# Side-chain swaps in a nanobody against a RelE/ParE family toxin

Target, a type II toxin-antitoxin system RelE/ParE family toxin from Bacteroidota: MVEINWTKQAVKDIDNIAEFIAKDSEHYAQIQVQRLLLSVKPLERFPKRGKVVPEKQDPSIREVLVGSYRVIYRIVSKTRIDVPFITANDYLKTALPSKQNNHFFFGWVS

Starting nanobody: QVQLQESGGGLVQAGGSLRVSCAASGRTVPGLSFAWFRQAPGKEREFLAAMLSGDIIIYGDSVRGRFTISRDYAKNSVDLQLDGLRPEDTAVYYCAANRKRVIYIRGSRYDYWGQGTQVTVSS

The two are predicted to dock like this:
């Protein structure tokens, strides 16, 4: 089986997501954290199950979608996957920090 | 001020079970979130389990299905039942708490810590 390594940054992202959601619902924050943690379990057997991240054009860098979030992972070797960070799956709010280029992945974002 | 005190550590044979307890005392106990961590020599502190209230619980991947966090209202403690223990579970087990009603995976987000209880699993 492939070992899953949650980096320090990815764990920080989980905590920040939990704190953000808990402002509205402590219960839903809990559900989302569990979904994020569990989302990578299938990769232990099927490391290529996630979609290749189109903006990287590197078949070792892939994603799993969890509601409003993308769990980014890298296939480091036959025995190891790293999860370097989690990012938002809301391109209207977070995928357009610059107005100079609008060819970002997954279509137009204002 | 919250003081946390772990108990229940010890030596156990592989495949055995152990129950560690975290007693909280102080003037402001209600509303805390509680977590269990462990740290083996030369390794980083690892998140094991946490609870916010009786029904809001998170487990770390490495312990899901083997460890169970629960609240003991008679003892006013948050307990961690350790089942199916293996030598790799040998570590100091720490209880932590924070005043926010949020469960965090990172230990640095917790305000209060116990001194730890040693769990040693022999083969």
């Amino acid at each position: 089986m492939v070992e899953i390594n949650w980096t320090k940054q990815a764990v920080k992202d989980i905590d920040n997501i939990a704190e953000f959601i808990a402002k509205d619902s402590e219960h839903y924050a809990q559900i989302q954290v569990q979904r994020l943690l569990l989302s990578v379990k299938p990769l232990e057997r099927f490391p290529k199950r996630g979609k290749v991240v189109p903006e990287k054009q590197d078949p070792s860098i892939r994603e799993v979608l969890v509601g409003s979030y993308r769990v980014i992972y890298r296939i480091v070797s036959k025995t190891r996957i790293d999860v370097p960070f989690i990012t938002a799956n809301d391109y209207l709010k977070t995928a357009l920090p610059s107005k100079q280029n609008n060819h970002f992945f997954f279509g137009w974002v204002s | 001020q919250v003081q946390l005190q772990e108990s229940g550590g010890g030596l156990v044979q592989a495949g055995g079970s152990l129950r560690v307890s975290c007693a909280a005392s102080g003037r402001t106990v209600p509303g805390l979130s509680f977590a269990w961590f462990r740290q083996a020599p030369g390794k980083e502190r690892e998140f094991l389990a946490a609870m916010l209230s009786g029904d809001i619980i998170i487990y770390g991947d490495s312990v899901r299905g083997r460890f169970t966090i629960s609240r003991d209202y008679a003892k006013n403690s948050v307990d961690l039942q350790l089942d199916g223990l293996r030598p790799e579970d040998t570590a100091v087990y720490y209880c932590a708490a924070n005043r926010k009603r949020v469960i965090y995976i990172r230990g640095s987000r917790y305000d209060y810590w116990g001194q730890g209880t040693q769990v040693t699993v022999s083969s």

The site is a largely helical face of the toxin. It includes acidic D15, E19 and E26, polar N16, Q30 and Q34, and nonpolar V11, I14, A18, A22, V33, L37 and L38. The nanobody meets it mainly through CDR3 and CDR2. Numbering is sequential along each chain, not by an antibody scheme.

All structures and binding outcomes here are computed rather than measured, and comparisons rest on a model's score for the interface. Every swap is in the nanobody. Each mutant is built on and compared with the reference, the best design so far, which is initially the starting nanobody.

## I56V and R106F

The mutant combining I56V in CDR2 with R106F in CDR3 is far inferior by the score. In the reference, I56 rests against toxin Q30, while R106 lies along toxin V11, K12 and D15, holding D15 by a salt bridge and a backbone hydrogen bond. Valine shortens the first side chain and phenylalanine removes the charge of the second. The mutant has no reliable pose, and the two effects cannot be separated.

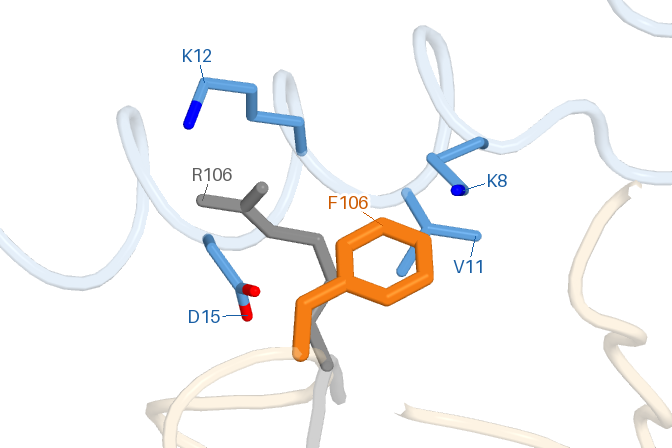
R106F beside toxin K8, V11, K12 and D15, with the old side chain gray, the new one orange and target residues blue. In every panel, a dashed line is a polar contact in that particular model; some don't hold up in repeat predictions, and the text doesn't count them.

## Y104N and R109G

Pairing the CDR3 swaps Y104N and R109G gives a markedly inferior score. Both original residues engage toxin E19: Y104 hydrogen-bonds to it while covering it and D15, and R109 forms a salt bridge. Asparagine lacks the ring's broad surface and glycine has no side chain, which may explain why the model cannot place this mutant with confidence.

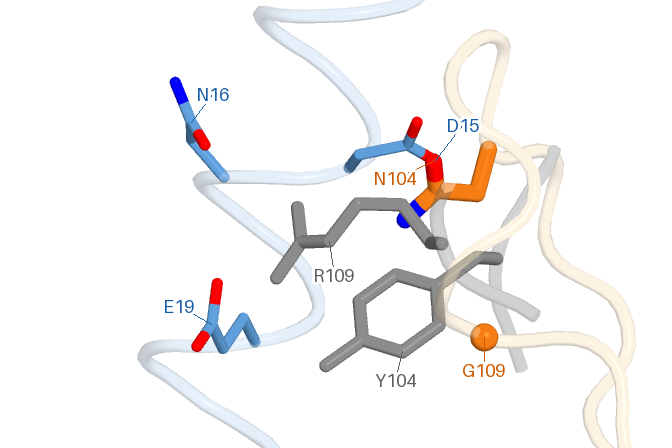
Y104N and R109G with toxin D15, N16 and E19.

## I57S and R101V

With I57S in CDR2 and R101V in CDR3, the design is inferior by the score. I57 normally hydrogen-bonds through its backbone to toxin Q30 and Q34, and R101 both lies against and pairs with toxin E26. Serine retains the backbone groups but may loosen the loop, while valine has neither arginine's reach nor its charge. No dependable pose emerges to distinguish these possibilities.

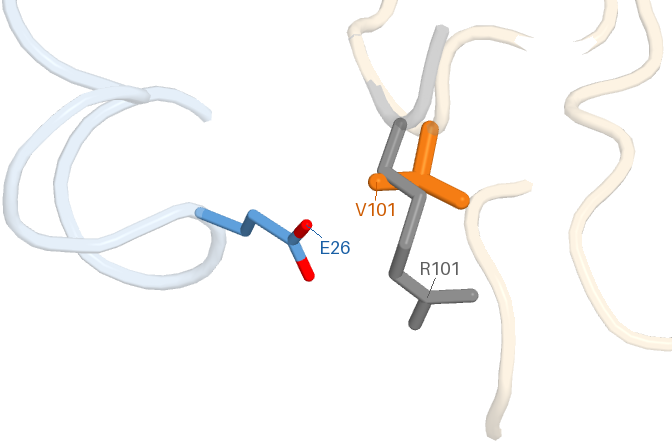
R101V near toxin E26, with the mutant laid onto the reference pose.

## V102A

On its own, the CDR3 swap V102A proves far inferior by the score. V102 sits against toxin A18, whose small side chain leaves room for a nonpolar partner. Removing two methyl groups leaves the binding mode uncertain, suggesting that this spot needs more bulk than alanine supplies.

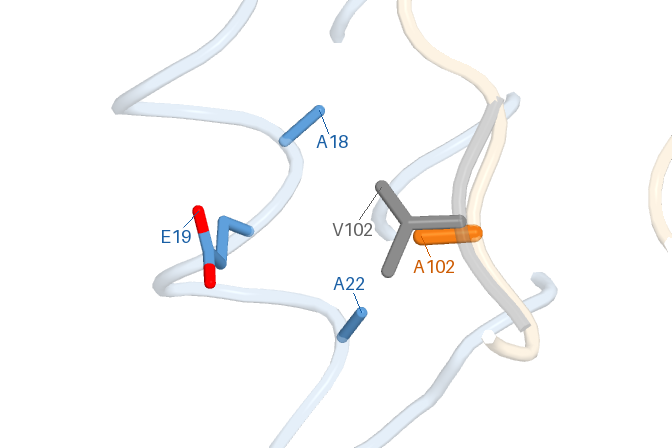
V102A superimposed on the reference pose, with toxin A18, E19 and A22.

## I58W

The score rates I58W, in CDR2, inferior to the reference. Isoleucine here fits against toxin Q30 and V33, whereas the tryptophan mutant finds no convincing placement. Both residues are hydrophobic, so the likelier difficulty is the size or shape of the rigid indole ring.

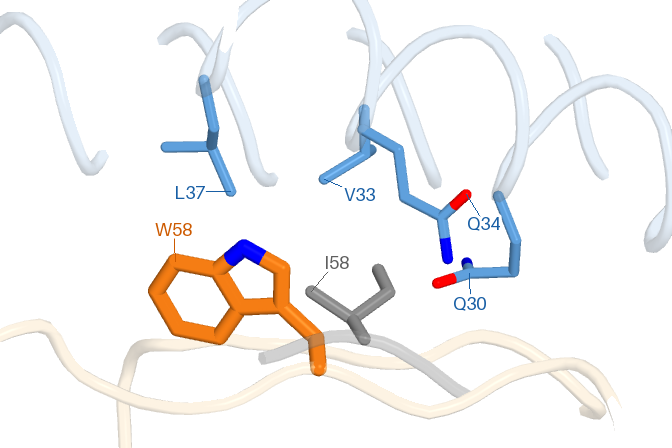
I58W with toxin Q30, V33, Q34 and L37.

## L52Q and V102A

Combining L52Q in CDR2 with V102A yields a much inferior score. L52 contacts toxin E26 in the reference, and glutamine makes that position polar as V102 is trimmed back from toxin A18. The pose is unresolved. Since V102A alone causes a large drop, little can be learned about glutamine.

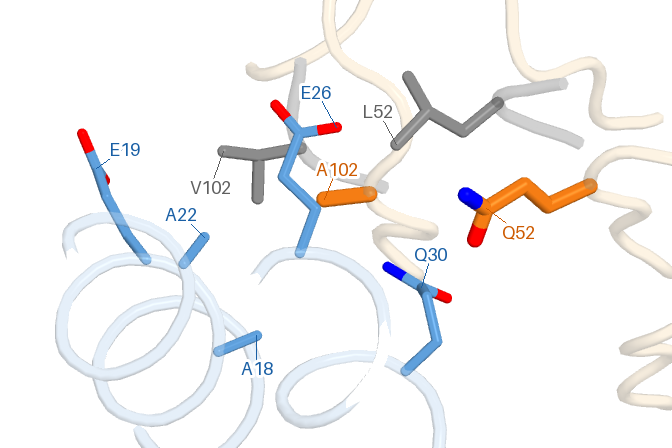
V102A and L52Q with toxin A18, E19, A22, E26 and Q30.

## K100V

K100V, in CDR3, makes the design far inferior by the score. Lysine forms a salt bridge with toxin E19 that valine cannot, and the mutant has no trustworthy pose. Charge may matter beside this acidic surface, but a short, branched side chain could also disturb the loop's shape.

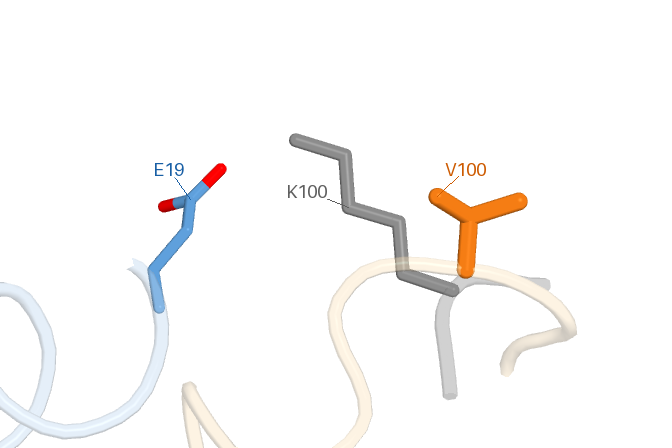
K100V near toxin E19, overlaid on the reference pose.

## I58Y and R101H

The mutant carrying I58Y and R101H scores as greatly inferior. Tyrosine puts a ring where isoleucine meets toxin Q30 and V33. Histidine, shorter than arginine and mostly neutral, is a poor substitute in the salt bridge to toxin E26. The model settles on no clear pose, and although the result echoes I58W, either swap could be responsible.

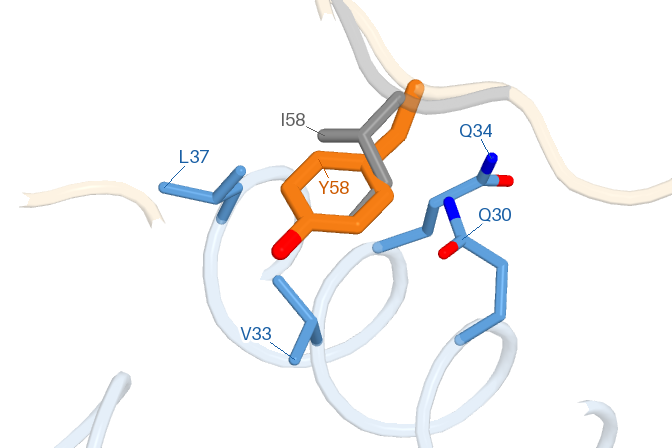
I58Y mapped onto the reference pose, with toxin Q30, V33, Q34 and L37.

## I58L and I105N

Together, I58L and the CDR3 swap I105N are far inferior by the score. Leucine only shifts the branching of the side chain facing toxin Q30 and V33. Asparagine is the larger chemical change, as I105 leans on nonpolar toxin V11 while its backbone bonds to D15. A polar amide may suit that setting poorly, though the swaps are confounded and the pose is uncertain.

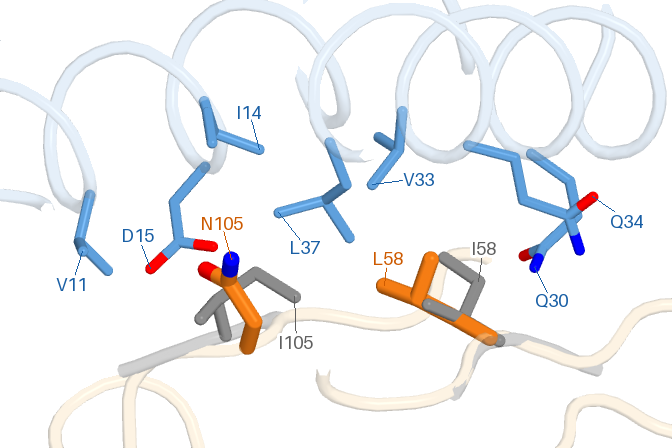
I105N and I58L laid onto the reference pose, with toxin V11, I14, D15, Q30, V33, Q34 and L37.

## V102I and R106G

The CDR3 pair V102I and R106G is far superior by the score and becomes the reference. Where valine reaches only toxin A18, isoleucine also touches E19 and A22. Glycine gives up arginine's salt bridge to toxin D15 and its packing along V11, K12 and D15, but keeps the backbone hydrogen bond to D15. Nanobody R109 now lies against D15 and hydrogen-bonds to toxin N16.

Fuller packing at 102 and extra room or flexibility at 106 plausibly let the loop seat better, but neither swap can take sole credit.

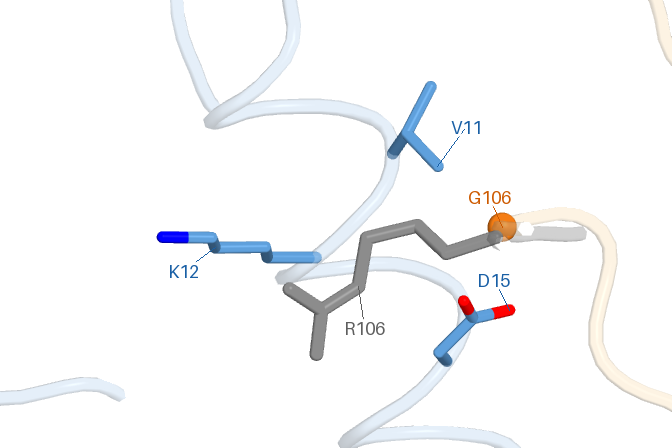
R106G with toxin V11, K12 and D15.

## R101Y

R101Y leaves the score essentially unchanged and is not carried forward. Tyrosine still lies against toxin E26 but cannot form the salt bridge. In this background, contact from a large side chain appears sufficient without a positive charge.

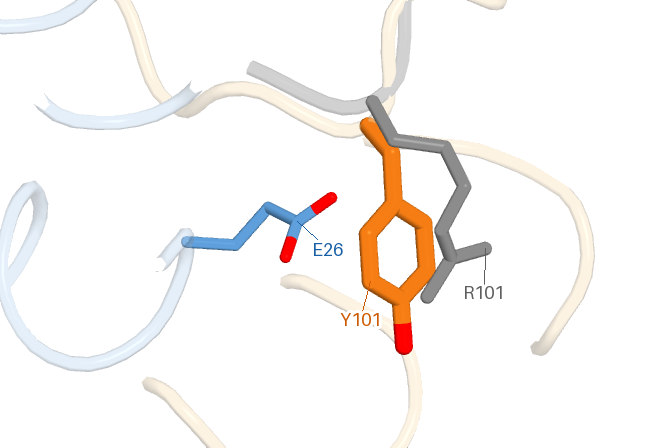
R101Y beside toxin E26.

## I56N and I57V

With I56N and I57V, the design is about level by the score, so the reference stands. Asparagine keeps the contact of position 56 with toxin Q30. At 57, backbone hydrogen bonds to toxin Q30 and Q34 give way to a glancing contact with Q30. Those bonds seem dispensable here, as does a hydrophobic residue at 56.

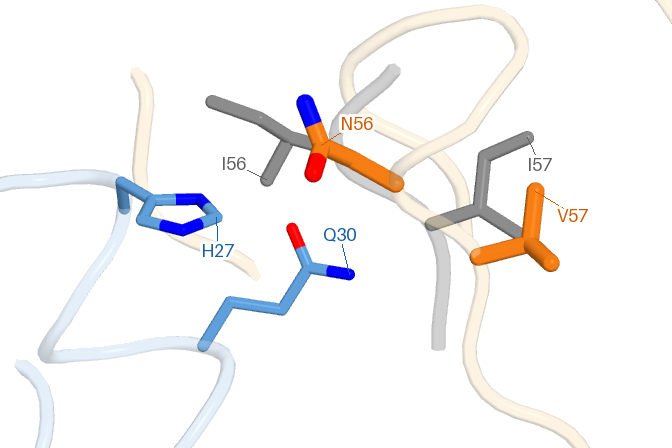
I56N and I57V with toxin H27 and Q30.

## Y104D

The single swap Y104D is far inferior by the score. In the current reference, the tyrosine ring rests on toxin D15, and the aspartate mutant cannot be reliably positioned. The swap removes a broad packing surface and puts negative charge near toxin D15 and E19, so both lost contact and repulsion are likely contributors.

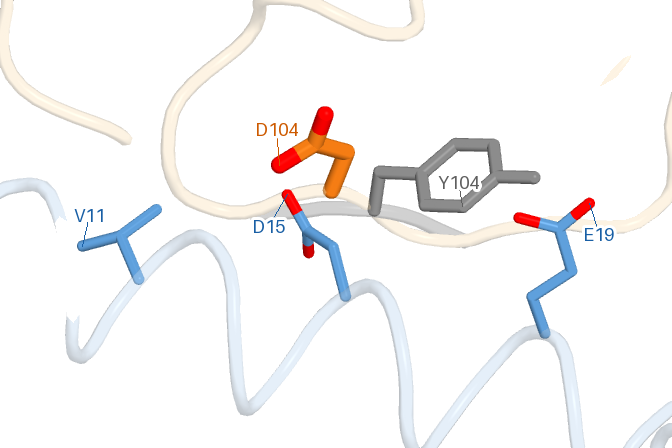
Y104D superimposed on the reference pose, with toxin V11, D15 and E19.

## Y104F and G106R

Introducing Y104F while restoring arginine through G106R gives an inferior score. Phenylalanine maintains the contact with toxin D15 and adds E19, and R106 regains its salt bridge to D15 and its packing on V11, K12 and D15. However, nanobody I105 loses toxin I14 and L37, R109 stops packing on D15, and framework R64 comes close to the like-charged toxin K41.

Arginine may shift the loop off its nonpolar contacts, although the missing tyrosine hydroxyl could also contribute. A recovered salt bridge does not guarantee a better predicted interface.

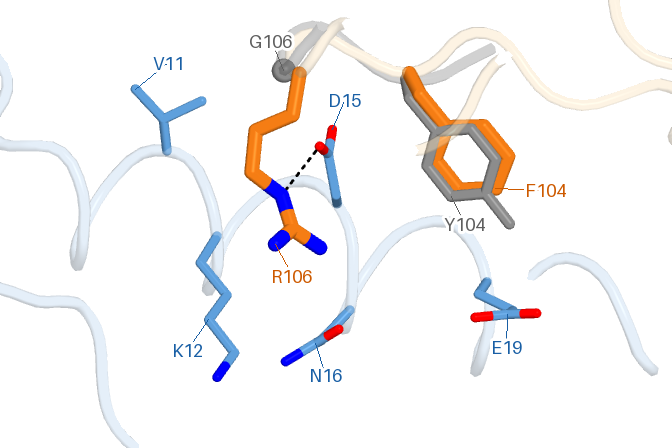
G106R and Y104F with toxin V11, K12, D15, N16 and E19.

## R101I and R109F

By the score, R101I with R109F is far inferior. The pair removes the salt bridge from R101 to toxin E26 and replaces R109, which packs on toxin D15, hydrogen-bonds to N16 and pairs with E19. No credible pose results. Because R101Y tolerates the loss of charge, position 109 is the stronger suspect, but isoleucine at 101 is not tested alone.

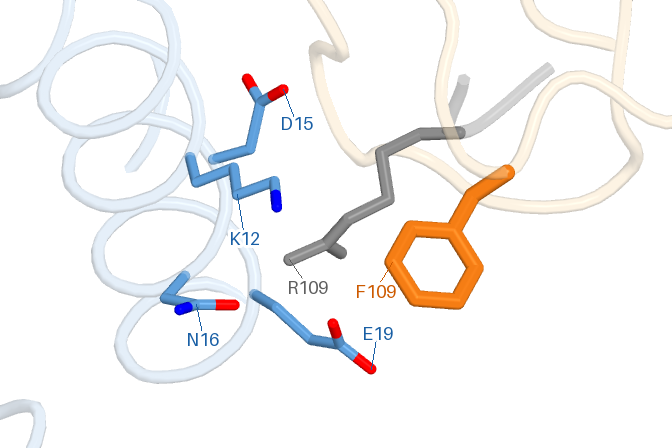
R109F overlaid on the reference pose, with toxin K12, D15, N16 and E19.

## I56W and I58M

The CDR2 combination I56W and I58M comes out inferior by the score. Tryptophan keeps toxin Q30 and extends to H27. Methionine retains toxin V33 and Q34 but loses isoleucine's contact with Q30, and nanobody I102 parts from toxin A18. The altered CDR2 may tilt CDR3 away from the helix, though the contribution of each swap is unknown.

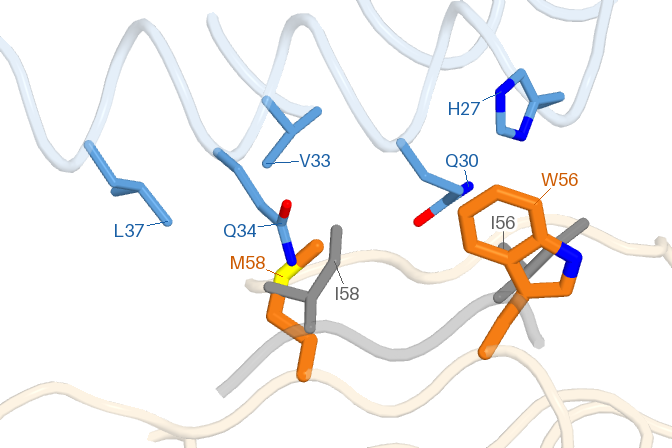
I58M and I56W with toxin H27, Q30, V33, Q34 and L37.

## L52S

L52S is superior by the score and is adopted as the reference. Leucine touches toxin E26, whereas serine makes no consistent contact with the target. Nanobody I102 exchanges its contact with toxin E19 for E26 and Q30, and Y104 gains packing on E19. The smaller side chain probably makes room for CDR3 to settle.

The salt bridge from nanobody K100 to E19 also disappears, so that bond alone may not explain the earlier K100V result.

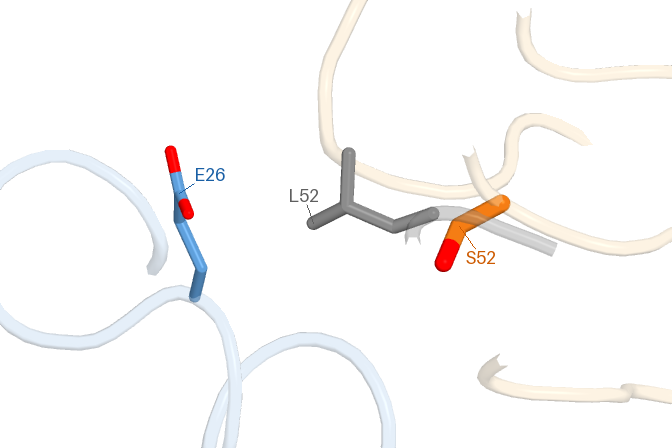
L52S beside toxin E26.

## I56H

The score for I56H is comparable to that of the reference, which is retained. Histidine preserves the contact with toxin Q30 and adds a hydrogen bond to H27, while framework E44 forms a salt bridge with toxin K8. These additions bring no clear predicted gain, perhaps because exposed polar groups are about as well satisfied by water.

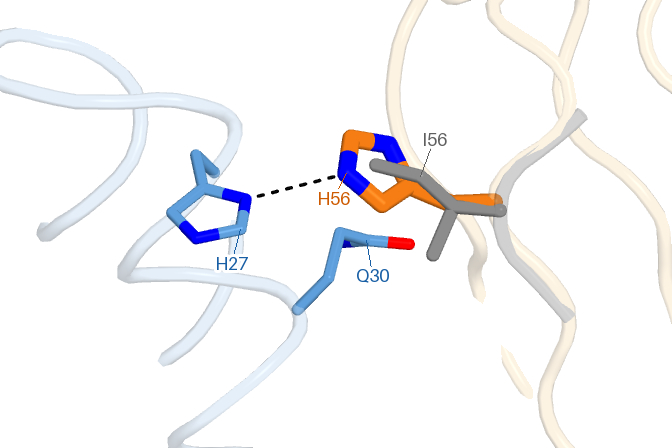
I56H with toxin H27 and Q30.

## The resulting design

The best design carries L52S, V102I and R106G. It is far superior to the starting nanobody by the score, and its interface is predicted with confidence.

Final nanobody: QVQLQESGGGLVQAGGSLRVSCAASGRTVPGLSFAWFRQAPGKEREFLAAMSSGDIIIYGDSVRGRFTISRDYAKNSVDLQLDGLRPEDTAVYYCAANRKRIIYIGGSRYDYWGQGTQVTVSS

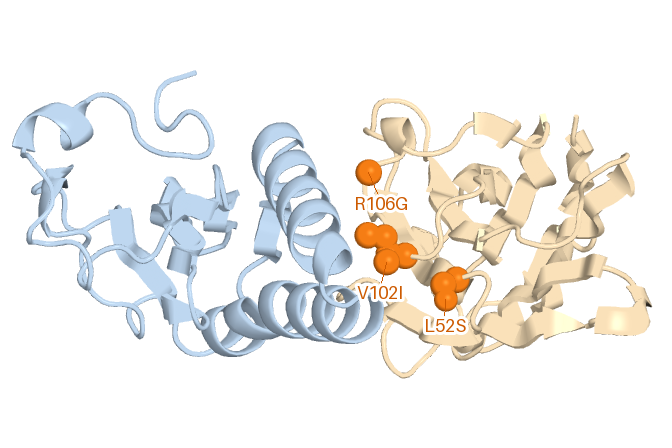
The whole final complex, with the toxin pale blue, the nanobody pale orange and side chains that differ from the start as orange spheres.

## What the predictions favor against this toxin

CDR3 carries most of the modelled interface. The predictions favor a substantial aliphatic residue at nanobody position 102, where isoleucine spans toxin A18, A22, E26 and Q30, beside a backbone hydrogen bond from nanobody I103 to Q30. They favor a ring at 104, with tyrosine covering toxin D15 and E19. The best design also has isoleucine at 105 against toxin V11, I14 and L37, and arginine at 109 engaging D15, N16 and E19, although these two are changed only in double mutants.

Small residues are favored at 52 and, less certainly, at 106, where glycine joins I105 in bonding to toxin D15 through the backbone. Isoleucine remains the preferred residue at 58, against toxin Q30 and V33, and framework R64 adds a contact with toxin L38. Position 101 accepts arginine or tyrosine, and 56 tolerates asparagine or histidine.

The swaps to avoid for predicted binding are alanine at 102, aspartate at 104, valine at 100 and tryptophan at 58, with added caution about a polar residue at 105 or the loss of arginine at 109. Despite the site's acidity, the predictions appear to reward a closely seated CDR3 more than additional salt bridges.